Target, a bacterial UBC core domain-containing protein (possibly just one domain of it): MANPEQIRNLRLQNAYKEMVNLQAQGNIISWRILQGRVPLVEVYELTVRVRSIISTAPRYRDQHVIKITMPGDYPTSPPIVQMISSPQPFHPNWYENGTWCFGRWDMAESLGSYVCRMIQTLQFDEDITNADDPANREAGAWYKRYENSGLFPCDHQTLPDPTKEKKKKFDIRR

Starting minibinder: MTEKDFEKLAKYLRKEAKTKKEKKTVEFLVDAYYEAKEEGYEKVIVSLMFQLVDALEDGDFELYFGFLQ

Predicted structure:
Amino acid sequence: MANPEQIRNLRLQNAYKEMVNLQAQGNIISWRILQGRVPLVEVYELTVRVRSIISTAPRYRDQHVIKITMPGDYPTSPPIVQMISSPQPFHPNWYENGTWCFGRWDMAESLGSYVCRMIQTLQFDEDITNADDPANREAGAWYKRYENSGLFPCDHQTLPDPTKEKKKKFDIRR
Amino acid sequence: MTEKDFEKLAKYLRKEAKTKKEKKTVEFLVDAYYEAKEEGYEKVIVSLMFQLVDALEDGDFELYFGFLQ
């Protein structure tokens, strides 16, 4: 009964709803479709407008272009994040080749949630930045050296909520 | 998710689904939940069921669920 392709398509449709919600809530996130048809988008190109650190001085970058690819076995495999703008973040959780160290993948995690925690990472949000097992060892060492300096987070913008368009009527816990 | 919690969610969806297509989608997801539970993927289906709650409440079911089936 459970057809993986049907489940994937439902997840893609609901991911698209969340991406629309994120773009509608100010200027932090905008995107265009690189591949697929609404509402079954396979590849997004995101423009993300948060300050991040690109070198030790520190030097900053305020706009990032990121490709997100929905894999063929989504949601078994996570969306693939590749920053295509340059220079890359100088960040404990960002590989030098432009990929994001997303930590653990939960197949139930929505695309909107995944995108928001990726952007929290870019902001050097102290709740999510992890220098203990860094994707970039030099950046990890630098972060640890300066973690009490007041440099972090390097951006204080509040991120949009992928589910916020309206108040939910149903709450299983009530 | 407990079986009691699942039954509350399914009951709410059955109540809120109005068109034949909406009702069919609810029952498709309920059936998919039990199949996924045997294979360990039920939380993917639960996530979709909560997204269906949103679509029914927002009035945009056709945009987000109508393409499938």

The site centres on the target's N-terminal helical stretch, from Gln6 to Lys17, together with nearby loops and the lysine-rich C-terminal tail. All structures and outcomes here are computed, and none rests on a binding measurement. Each step mutates the reference, the best binder so far, and is compared with it.

The first step, Lys8Ala in binder helix 1, weakens predicted binding. Neither the starting design nor the mutant can be placed reliably on the target, so no contact accounts for the difference. Lys8 stays.

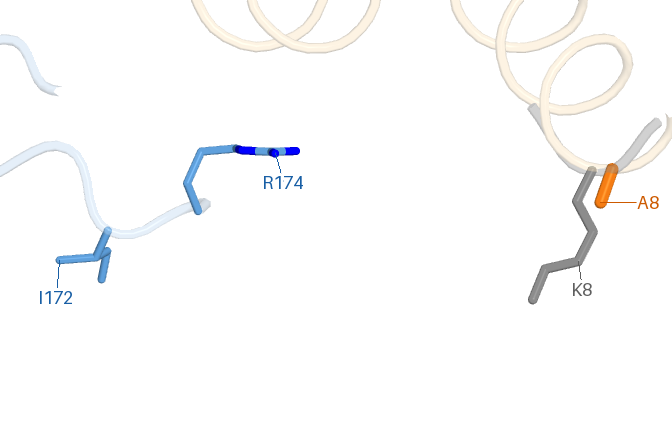
Lys8Ala near target Ile172 and Arg174, with the old side chain in gray, the new one in orange and target residues in blue. Only one of the repeated predictions is pictured each time, with dashes for its possible hydrogen bonds; the discussion ignores those that don't recur across predictions.

With Phe67Val, in the binder's C-terminal loop, computed binding goes up. The complex now has a well-defined pose, in which Val67 rests against target Asn9, Leu10, Gln13 and Leu40. A compact, branched side chain probably fits this patch more easily than an aromatic ring. This design becomes the reference.

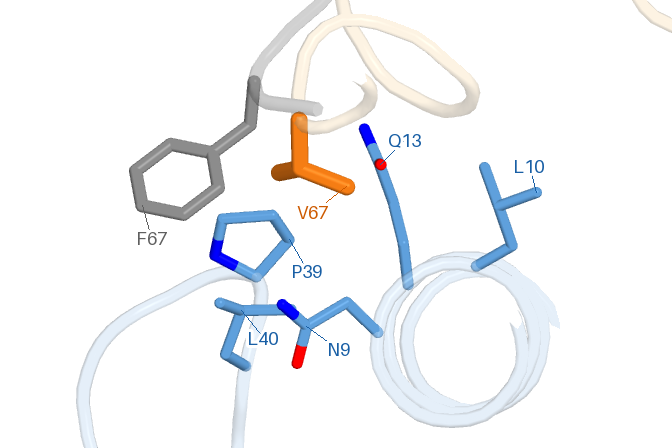
Phe67Val with target Asn9, Leu10, Gln13, Pro39 and Leu40.

The same substitution in helix 2, Phe28Val, greatly reduces predicted binding. Phe28 covers target Asn3, Gln6 and Ile7, whereas the mutant has no dependable pose. Valine is presumably too small to span that surface, and Phe28 is retained.

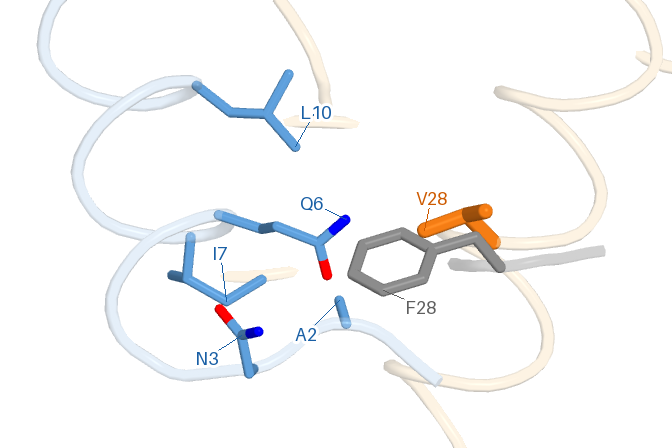
Phe28Val with target Asn3, Gln6, Ile7 and Leu10.

Leu48Phe and Phe50Leu, made together in helix 3, give what is expected to be a much weaker binder. In the reference, Leu48 sits against target Ile7, Leu10 and Arg11, while Phe50 makes no consistent target contact. The mutant cannot be positioned with confidence. Disturbed packing at position 48 is plausible, but this step cannot separate the two mutations. Both are dropped.

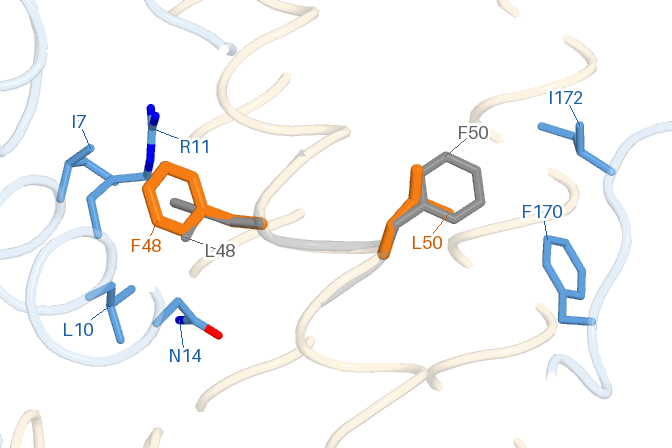
Leu48Phe and Phe50Leu laid onto the earlier design's pose, with target Ile7, Leu10, Arg11 and Phe170.

Combining Gln51Asn in helix 3 with Tyr64Arg in helix 4 increases predicted affinity sharply. Asn51 still touches target Asn14 but lacks the hydrogen bond that Gln51 made to it. Tyr64 lay against target Lys17; Arg64 keeps that contact, despite the like charges, and adds packing and a backbone hydrogen bond with Asn14.

Elsewhere, binder Val44 meets target Pro75, binder Asp60 forms a salt bridge with target Lys17, and binder Gly66 gains a backbone hydrogen bond with target Gln13. These additions suggest that the binder seats better as a whole, though neither mutation can be credited alone. Both enter the reference.

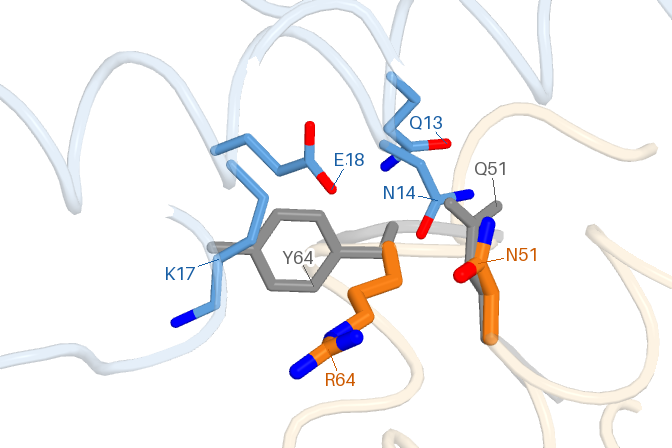
Tyr64Arg and Gln51Asn with target Gln13, Asn14, Lys17 and Glu18.

Predicted binding is far weaker after Tyr41Met and Leu48Pro, both in helix 3. Tyr41 had contacted target Met1 and Met107, and Leu48 the patch around target Leu10, but no reliable pose remains. Proline lacks the amide hydrogen needed within a helix and may distort this one, although losing the tyrosine could also contribute. Neither is kept.

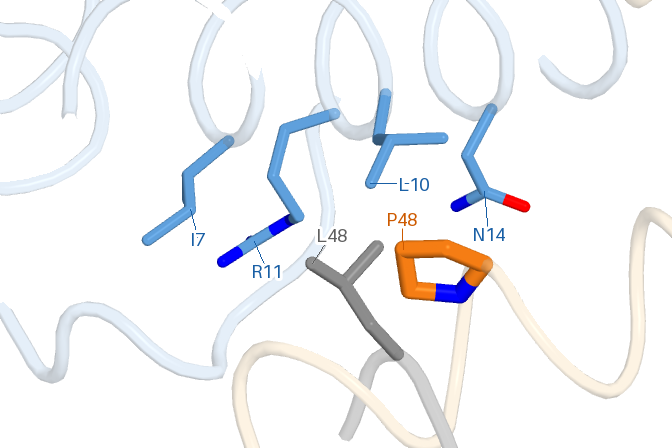
Leu48Pro with target Ile7, Leu10, Arg11 and Asn14.

Arg64Asp sends computed binding steeply down. Aspartate replaces the like-charge pairing with a salt bridge to target Lys17, but gives up both the packing and the backbone hydrogen bond with target Asn14. Binder Asn51, Glu62 and Leu63 also lose contacts, with target Asn14, Gln13 and Lys17 respectively. One favorable charge pair apparently cannot make up for this wider loosening, and Arg64 stays.

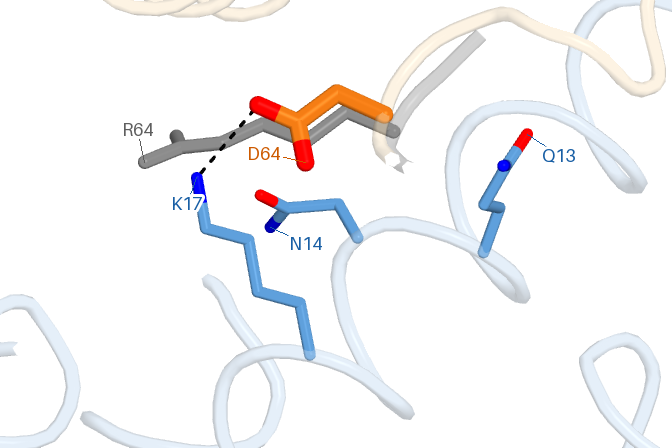
Arg64Asp with target Gln13, Asn14 and Lys17.

Leu48Ala is expected to make a far weaker binder. The pose becomes uncertain, probably because a methyl group cannot fill the space that leucine occupies against target Ile7, Leu10 and Arg11. The reference is unchanged.

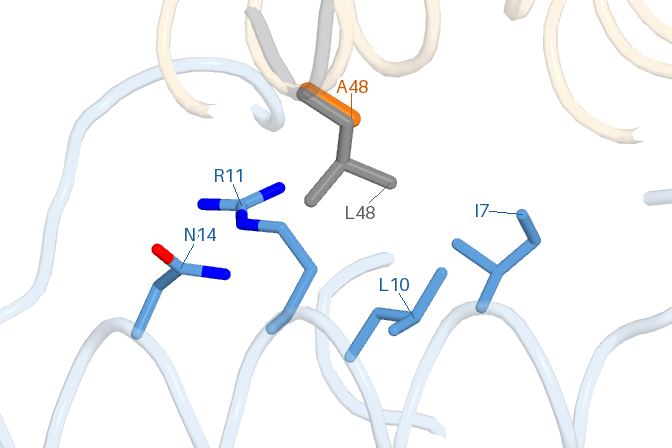
Leu48Ala laid onto the earlier design's pose, with target Ile7, Leu10, Arg11 and Asn14.

Leu48Phe, this time alone, also lowers predicted affinity greatly. Again there is no well-defined pose, so this mutation is damaging even without Phe50Leu. Since smaller, larger and helix-breaking replacements all fare poorly, the patch seems to need leucine's size and shape, beyond simple hydrophobicity. Leu48 is retained.

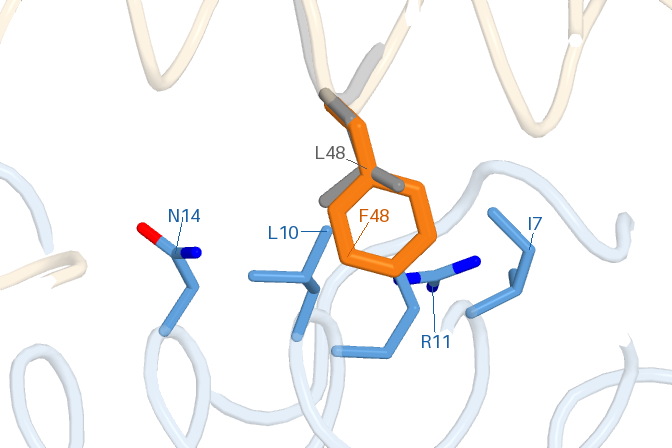
Leu48Phe laid onto the earlier design's pose, with target Ile7, Leu10, Arg11 and Asn14.

With Arg64Leu, predicted binding is much reduced. Leucine still lies against target Asn14 and Lys17, but the backbone hydrogen bond shifts from Asn14 to Gln13. Binder Asp58 gains a contact with target Lys166, while binder Leu63, Gly66 and Val67 lose theirs with target Lys17, Gln13 and Pro39 respectively. As with aspartate, the neighbours are disturbed, suggesting that arginine helps hold this segment in register. Arg64 remains.

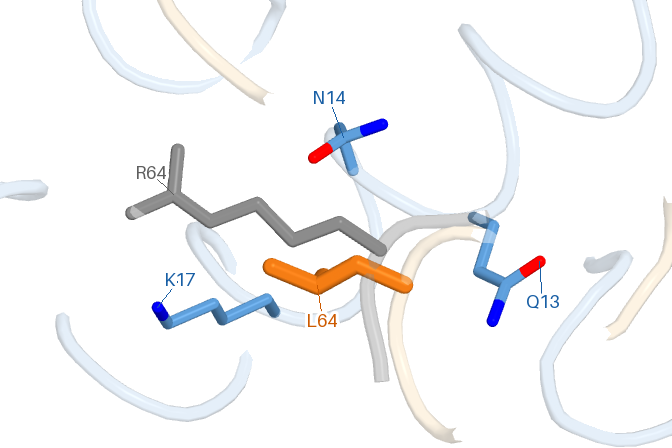
Arg64Leu with target Gln13, Asn14 and Lys17.

Computed binding falls a long way with Asn51Met. Both side chains touch target Asn14, so the contacts do not explain the loss. A small polar amide may simply suit this polar neighbour better than a long hydrophobic chain. Asn51 stays.

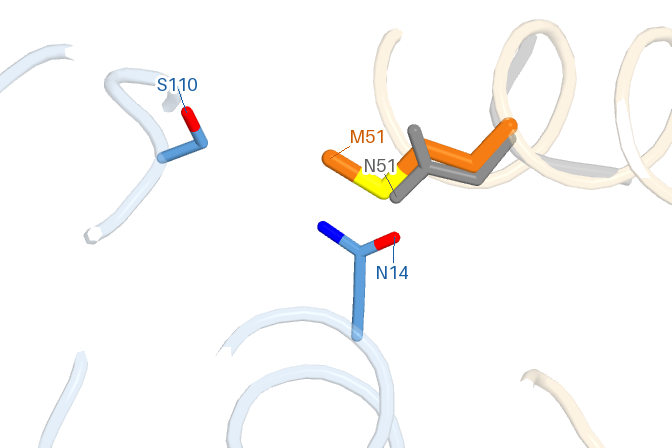
Asn51Met with target Asn14 and Ser110.

Asp60His, in the loop before helix 4, and Glu62Asp, within that helix, together cause a large decrease in predicted affinity. His60 touches target Lys17 and hydrogen-bonds to target Glu165, but the salt bridge from Asp60 to Lys17 is gone. Asp62 preserves the backbone hydrogen bond with target Gln13. The lost charge pair is a likely cause, though it is not tested separately. The pair is discarded.

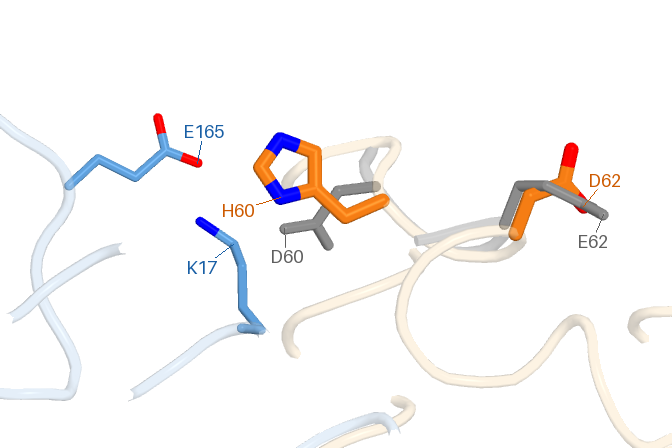
Asp60His and Glu62Asp with target Lys17 and Glu165.

Leu63Glu, in helix 4, improves predicted binding. Glutamate keeps leucine's backbone hydrogen bond with target Gln13 and its packing against target Lys17, and adds a salt bridge to that lysine. Unlike Arg64Asp, it supplies the charge while preserving the position's existing contacts, which probably explains the gain. The mutant becomes the reference.

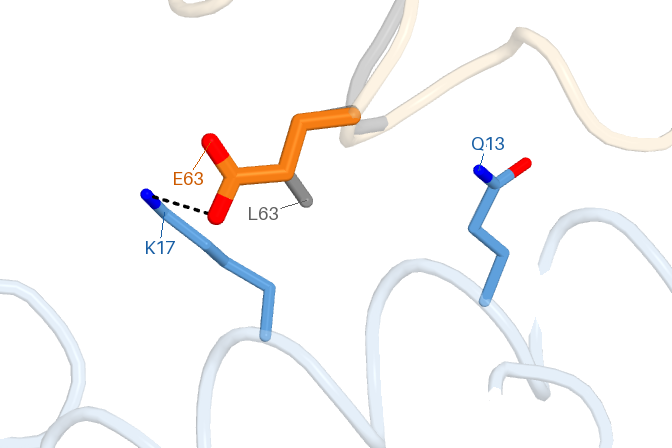
Leu63Glu with target Gln13 and Lys17.

Val67Thr leaves predicted binding essentially unchanged. Threonine, similar in shape to valine, maintains the backbone hydrogen bond with target Gln13 and the packing on target Gln13, Pro39 and Leu40. It adds another hydrogen bond to Gln13 but loses touch with target Asn9, changes that may offset each other. The reference keeps Val67.

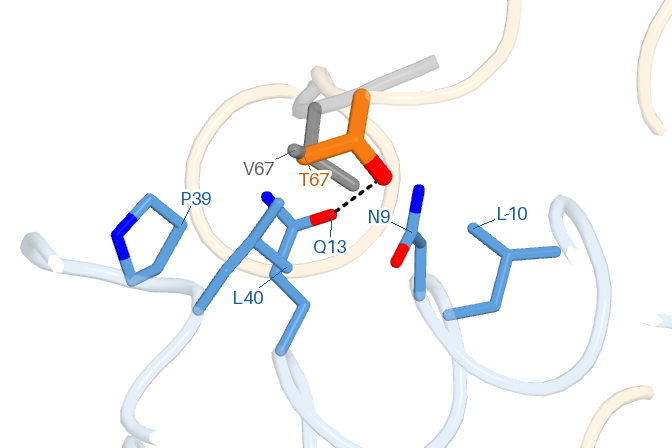
Val67Thr with target Asn9, Leu10, Gln13, Pro39 and Leu40.

After Phe28Ile and Leu29Pro in helix 2, predicted binding is much weaker. Phe28 had covered target Asn3, Gln6 and Ile7, while Leu29 only grazed target Leu10, and the mutant has no reliable pose. Losing the ring, disrupting the helix with proline, or both could be responsible. Neither mutation is carried forward.

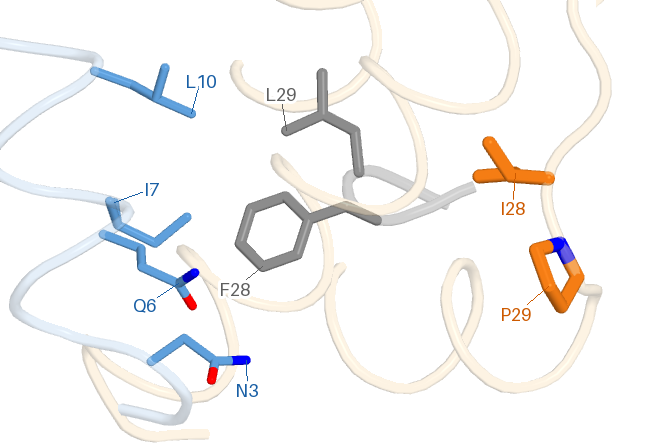
Phe28Ile and Leu29Pro laid onto the earlier design's pose, with target Asn3, Gln6, Ile7 and Leu10.

The best design overall carries Gln51Asn, Leu63Glu, Tyr64Arg and Phe67Val. It has a confidently modelled interface and is expected to be a far stronger binder than the starting design.

Final sequence: MTEKDFEKLAKYLRKEAKTKKEKKTVEFLVDAYYEAKEEGYEKVIVSLMFNLVDALEDGDFEERFGVLQ

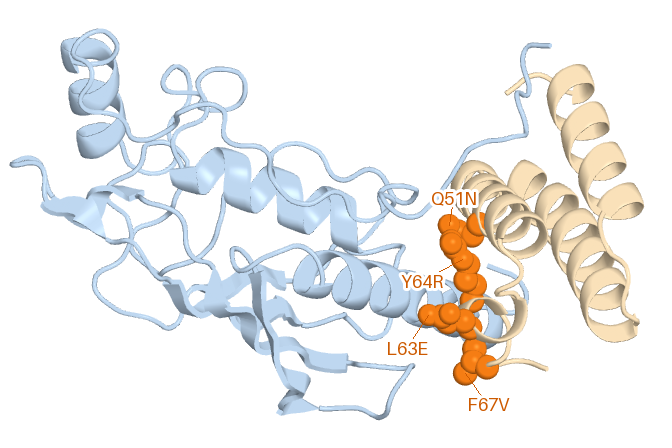
The final complex, with the target in pale blue, the binder in pale orange and side chains that differ from the start as orange spheres.

For this target, the predictions favor closely fitted hydrophobic side chains along its N-terminal helix: leucine at binder position 48 against target Ile7, Leu10 and Arg11, and phenylalanine at 28 over target Asn3, Gln6 and Ile7. Position 67 suits a small branched residue, valine or threonine, beside target Pro39 and Leu40. Binder Leu9, Tyr12 and Phe50 also gather around target Phe170, though their individual contributions are untested.

Further along the target helix, the predictions favor polar partners: asparagine at binder position 51 beside target Asn14, arginine at 64, and acidic residues at 60 and 63 paired with target Lys17. The binder's C-terminal segment should keep its backbone hydrogen bonds with target Gln13 and Asn14. They argue against resizing Leu48, shrinking Phe28, a bulky ring at 67, methionine at 51 and, less certainly, proline within the contacting helices. An added salt bridge appears worthwhile only when the surrounding contacts survive.